# Shaping a helical minibinder against ribosomal protein uL22

We begin with a minibinder of 75 residues that lays two helices against a largely helical face of its target, uL22, a protein of the bacterial large ribosomal subunit.

Here is the starting design: SVIERLDAELARLEREILAPAAREIHAQHAEFDASGLSSDESQAENYAKVVEIFDGYARQVRALRREYRRRMRQQ

And here is the target: MQAKAEGRYIRISPRKTKQVIDMIRGKAVEEALNLLHFCPKAPSVPVEKVIRSAVANLLDQEGGAKVNTEDLIIKDVRVNQGPTLKRFRPRAMGRAAPIRKRSSHITVVVGEEE

Modelled complex:
């Protein structure tokens, strides 16, 4: 049994996010959550949220309430580039300069190791 | 019950294993931050060291859980 969740429009670059998700790929869910808490980097919070959403989705499925969450693993985790947002930062003489902020879409699949 | 006491003891032992993991990982982050390095390669190397530290402790927790489950089946 497995389930998926997605976090979209996360205001952190795909590059930074990929470094974090590479740490947790293939780990047990509990191990991944512990590791993310030991690594309080910007992408860790939204990655944790997506993992917890995937677990909740699994538990909501028919038969999912019988699953022991200790047996769940990160079956897949991916990041894709989201839209680039244009922002203006104040500059001298009141003139704003454009800046670009990348965003990310995170996908997590959790499931039982069979 | 005996089972509840064993489960509580397992949880305590797991926390005792993971507490030094947190300290070592925080120390590794602090060392990396103090280095001033900021390249993608240097950060990937830092994360690889963090994962190595974590995996060492995680293996101990898994071994502990496996032993407890084996003992409980023999009860």
């Amino acid at each position: 049994m497995q389930a998926k969740a997605e976090g979209r429009y996360i205001r952190i670059s795909p590059r930074k996010t990929k470094q974090v998700i590479d740490m947790i790929r293939g780990k047990a869910v509990e191990e991944a959550l512990n590791l993310l808490h030991f690594c309080p980097k910007a992408p860790s919070v939204p990655v944790e949220k997506v993992i917890r959403s995937a677990v909740a989705n699994l538990l909501d499925q028919e038969g999912g309430a019988k699953v022991n969450t200790e047996d769940l693993i990160i079956k897949d985790v991916r990041v894709n580039q989201g839209p680039t947002l244009k922002r203006f930062r104040p500059r001298a003489m009141g003139r704003a300069a454009p800046i670009r902020k990348r965003s990310s879409h995170i996908t997590v699949v959790v499931g039982e190791e069979e | 019950s005996v089972i509840e006491r064993l489960d509580a003891e397992l949880a305590r032992l797991e926390r005792e294993i993971l507490a030094p993991a947190a300290r070592e990982i925080h120390a590794q982050h602090a060392e990396f931050d103090a280095s001033g390095l900021s390249s993608d390669e240097s950060q990937a190397e830092n994360y690889a060291k963090v994962v190595e530290i974590f995996d060492g402790y995680a293996r101990q927790v898994r071994a502990l859980r496996r032993e407890y489950r084996r003992r409980m089946r023999q009860q």

The binder's first helix covers target Phe38 and the loop that follows it. The second helix rests Tyr47, Val51 and Phe54 on the surface around target Met23 and Leu35, with salt bridges on either side. The structures and outcomes we discuss all come from computational prediction, and none is measured. Each step mutates the working design, meaning the best binder so far.

## The middle of the interface and its edge

Our first step pairs F54N with A58E on the second helix. Phe54 lies against target Lys27, Glu31, Asn34, Leu35 and Phe38, while Ala58 only grazes target Glu31. The variant scores far below the starting design and cannot be placed reliably on the target. Losing a broad aromatic contact could explain that, as could putting an acid beside target Glu31, but we cannot separate the two.

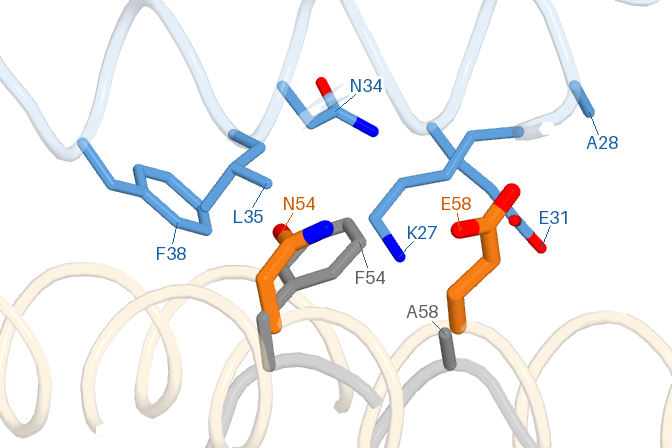
F54N and A58E are overlaid on the earlier pose near target Lys27, Glu31, Asn34, Leu35 and Phe38, with old side chains gray, new ones orange and target residues blue. Each close-up shows one of several predicted models, with close polar atoms joined by dashes; only those that persist from model to model count as bonds in the text.

Next comes I25V on the first helix, where the isoleucine leans on target Phe38. Predicted binding is much weaker, and no dependable pose emerges. Valine is just one carbon smaller, which suggests that the fit against this ring is exacting.

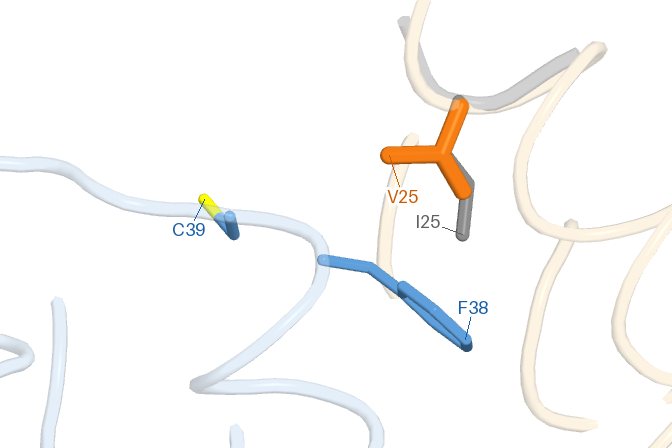
I25V is shown beside target Phe38 and Cys39.

Now take D40H, near the start of the second helix, where the aspartate touches target Arg15 and forms a salt bridge with it. This variant underperforms in silico. Histidine still meets that arginine and adds a backbone hydrogen bond with target Gln19, but the charge pair is gone, probably part of the cost. Binder His29 also trades its contact with target Lys41 for a hydrogen bond to the backbone of target Phe38.

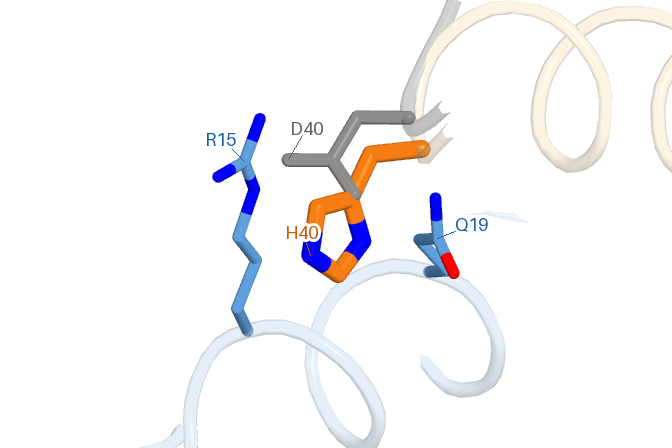
D40H is shown with target Arg15 and Gln19.

## Around target Phe38

We turn to D7Q with A22K, both on the first helix. Asp7 has no steady partner on the target, and Ala22 sits against target Phe38. The pair is predicted to be beneficial and enters the working design. Lys22 keeps the contact with the ring, Gln7 has no steady contact either, and binder His29 now reaches target Pro40. These contacts do not tell us which mutation helps.

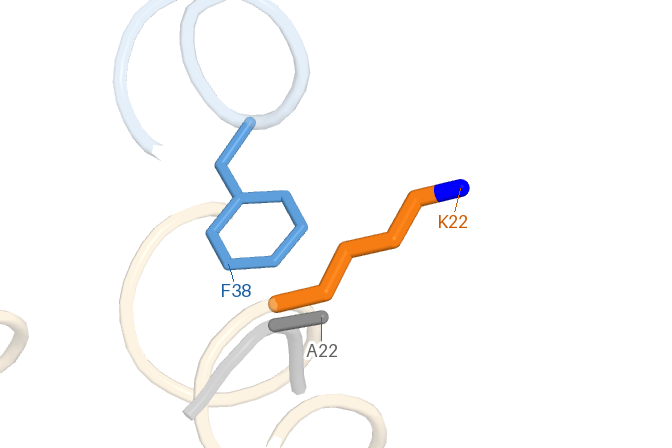
A22K is shown next to target Phe38.

K22L then exchanges that lysine, which rests on target Phe38, for leucine. The mutation is predicted to be severely damaging. Leucine still touches the ring, but the hydrogen bond to the target Phe38 backbone passes from binder His26 to binder His29, which lets go of target Pro40 and Lys41. Perhaps a bulky, branched side chain shifts how this helix sits.

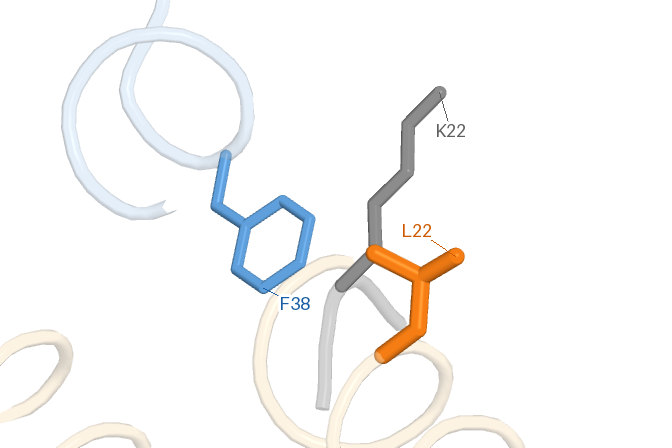
K22L is shown against target Phe38.

The next step combines L18I on the first helix with Q43H on the second. In the working design, Leu18 contacts target Phe38 and Gln43 just brushes target Gln19. Together the mutations score far below that design, leaving the binder's placement uncertain. Moving the branch of the side chain may spoil the fit at the ring, though the histidine could also be responsible.

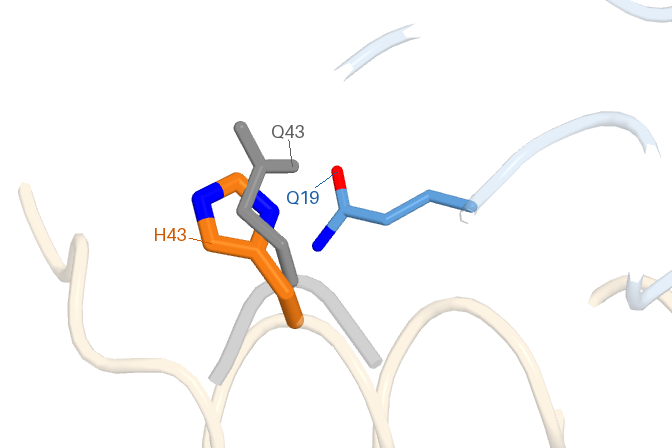
Q43H is overlaid on the earlier pose beside target Gln19.

## Along the second helix

Consider R62H, which replaces an arginine that forms a salt bridge with target Glu31. Predicted binding is far weaker. The histidine touches that glutamate and hydrogen-bonds to it, while binder His29 loses target Pro40. A short, mostly uncharged ring is probably a poor substitute for a long, positive side chain.

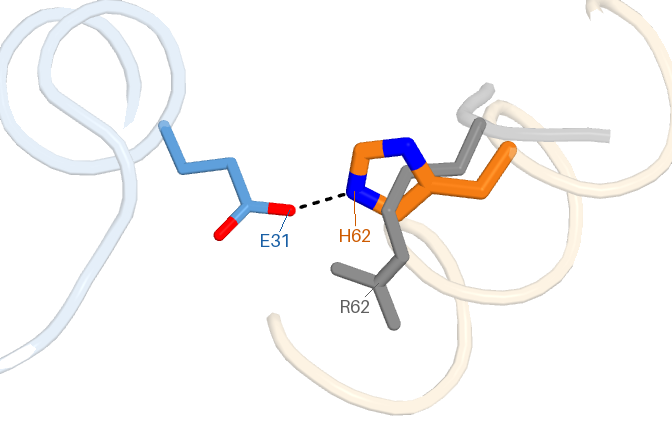
R62H is shown with target Glu31.

A21I and V50M enlarge one residue on each helix. Ala21 makes only glancing contact with target Phe38, as Val50 does with target Met23, Leu35 and Cys39. The combination is predicted to be strongly deleterious, and it yields no trustworthy pose. One or both side chains may be too large, since a light contact need not mean spare room.

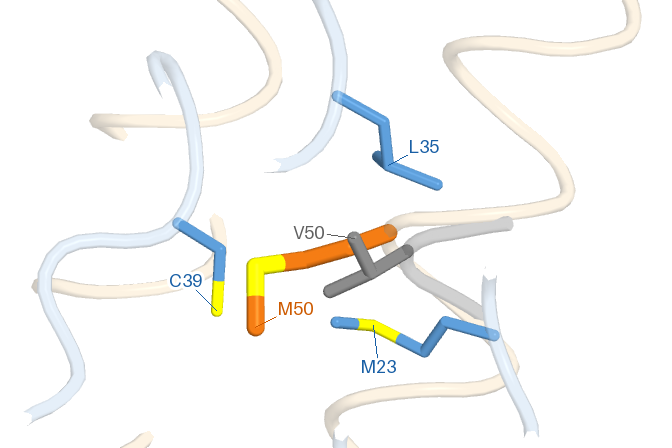
V50M is shown among target Met23, Leu35 and Cys39.

With D40E we revisit the aspartate paired with target Arg15, keeping its charge and adding one carbon. The variant underperforms badly in silico. Yet glutamate lies against the arginine and keeps the salt bridge, while binder Ala58 gains contact with target Glu31 and binder His29 loses target Pro40. The contacts do not readily explain so large a drop, although length may matter here as well as charge.

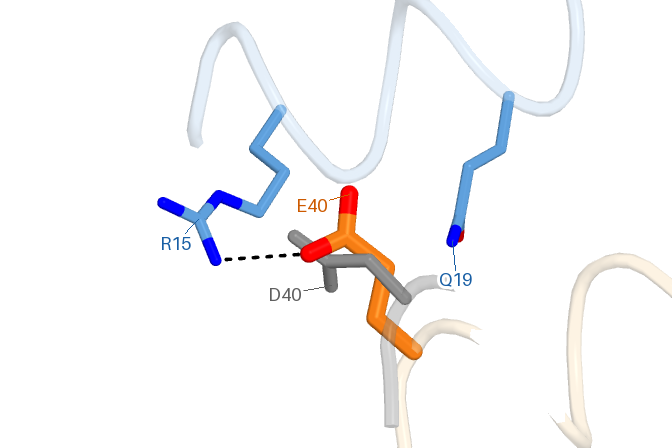
D40E is shown near target Arg15 and Gln19.

V51W puts tryptophan in place of a valine that sits on target Met23. It scores far below the working design, with no reliable arrangement of the complex. The likely trouble is a large double ring in a space suited to a compact side chain.

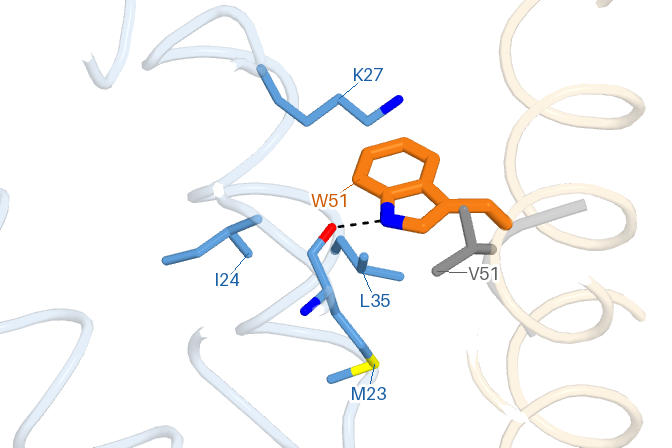
V51W is shown with target Met23, Ile24, Lys27 and Leu35.

## The target's loop and neighbouring helices

Back on the first helix, H29F replaces a histidine that lies along target Cys39, Pro40 and Lys41. This variant outperforms the working design in silico, so we carry it forward. Phenylalanine meets the same residues, and binder Ala21 now settles against target Phe38. A nonpolar ring plausibly suits the cysteine, the proline and the lysine's hydrocarbon stem better than a polar one does.

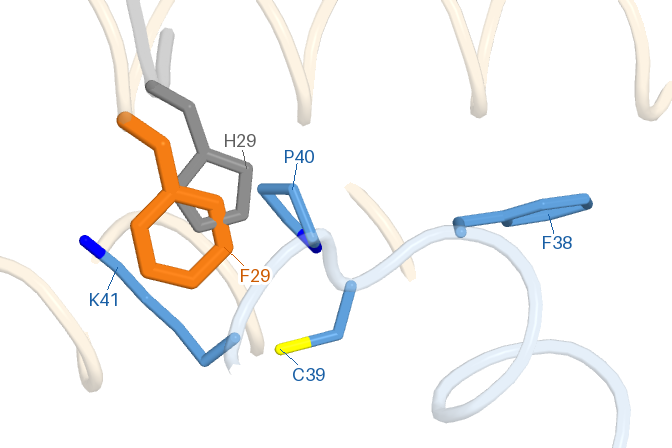
H29F is shown along target Phe38, Cys39, Pro40 and Lys41.

D40Y and Y47A arrive together on the second helix. Asp40 pairs with target Arg15, and Tyr47 spans target Gln19, Val20 and Met23. The step is predicted to be highly damaging. Tyr40 touches and hydrogen-bonds to the arginine, while Ala47 keeps only the methionine, which binder Val50 now also contacts. The lost salt bridge, the lost aromatic surface, or both may be to blame.

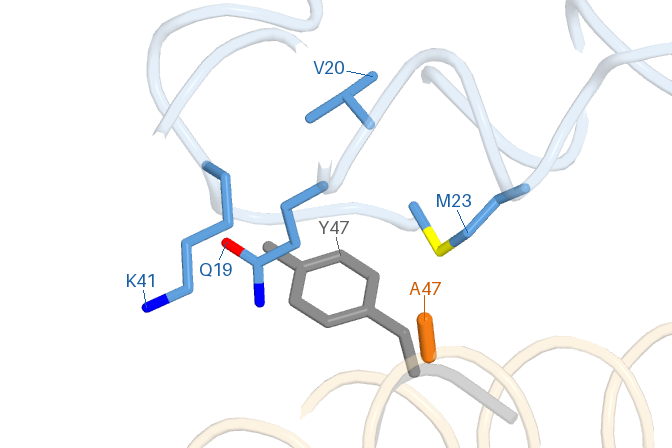
Y47A is shown with target Gln19, Val20, Met23 and Lys41.

Then we have I25Y with R62H, altering the isoleucine on target Phe38 and the arginine paired with target Glu31. Predicted binding is much weaker, and the pose is unresolved. R62H is already costly alone in the earlier working design, so we learn little about the tyrosine itself.

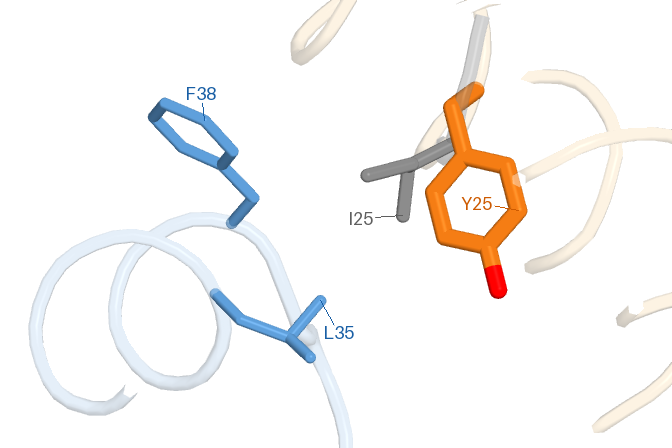
I25Y is overlaid on the earlier pose near target Leu35 and Phe38.

## The binder's loop and first helix

S38T falls in the loop between the binder's helices, where serine scarcely reaches target Arg15. The mutation is predicted to be neutral, and the working design keeps serine. Threonine makes the same faint contact, so this position probably contributes little.

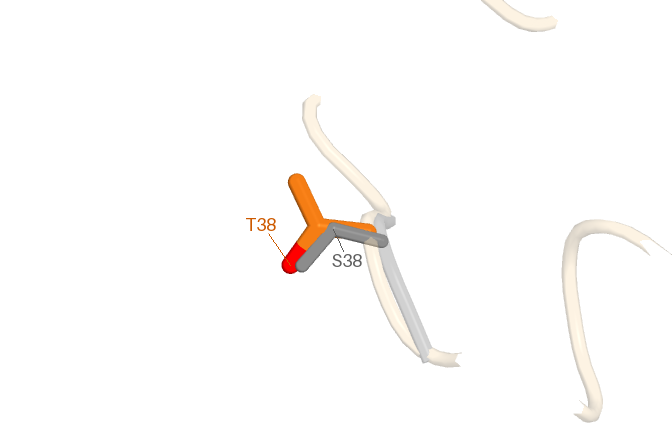
S38T is shown with no target residue close enough to be drawn.

K22A restores the original alanine where lysine touches target Phe38. The variant scores about level with the working design, which retains lysine. Alanine contacts the ring too, so lysine appears dispensable, at least with binder Phe29 present. That cautions us against crediting A22K alone for the earlier gain.

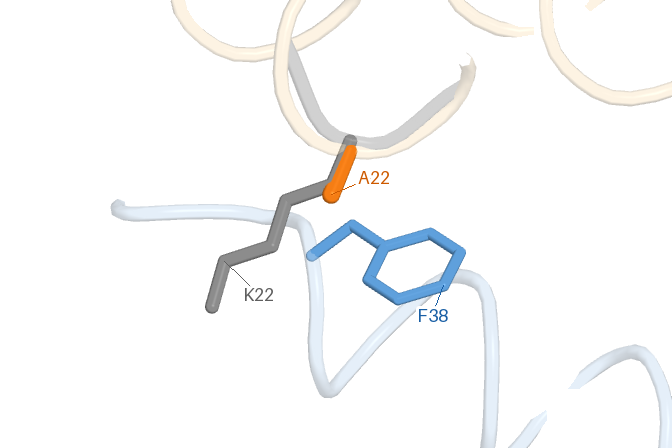
K22A is shown beside target Phe38.

H26V, one turn along the same helix, removes a histidine that hydrogen-bonds to the backbone of target Phe38. The change is predicted to be tolerated, with no real gain or loss, and is not adopted. Valine only skims that residue, suggesting that the hydrogen bond adds little.

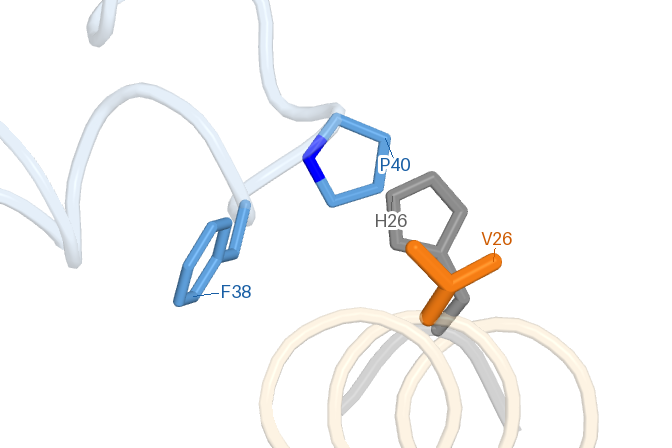
H26V is shown near target Phe38 and Pro40.

## The interface as a whole

The best design carries D7Q, A22K and H29F. Its predicted binding is far stronger than that of the starting design, and its interface is modelled with confidence.

Here is its sequence: SVIERLQAELARLEREILAPAKREIHAQFAEFDASGLSSDESQAENYAKVVEIFDGYARQVRALRREYRRRMRQQ

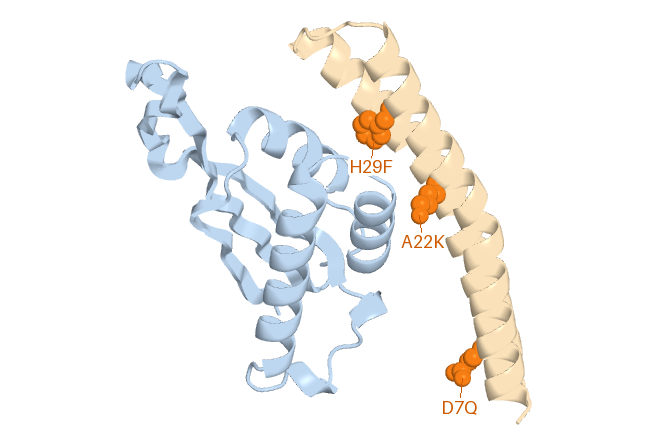
The whole final complex is shown with the target pale blue, the binder pale orange and the side chains that differ from the start as orange spheres.

So what does this target want? The predictions favor a close-fitting cradle for target Phe38, built from binder Leu18, Ala21, Ile25 and Phe54, with either lysine or alanine at position 22. Against the target's loop, they prefer phenylalanine to histidine at binder position 29. Over target Met23, they favor keeping a compact Val51 and probably the aromatic Tyr47. The evidence for binder positions 18, 21, 47 and 54 is less direct, because each changes only alongside another mutation.

Around that core, they favor aspartate at binder position 40, facing target Arg15, and arginine at 62, facing target Glu31. Binder Asp33, Asp55, Arg65 and Arg69 make further modelled salt bridges with target Lys41, Lys27, Glu30 and Glu70, respectively, though no step tests them. In the binder, the predictions argue against trimming Ile25, placing leucine at 22 or tryptophan at 51, and swapping Asp40 or Arg62 even for residues that seem chemically similar.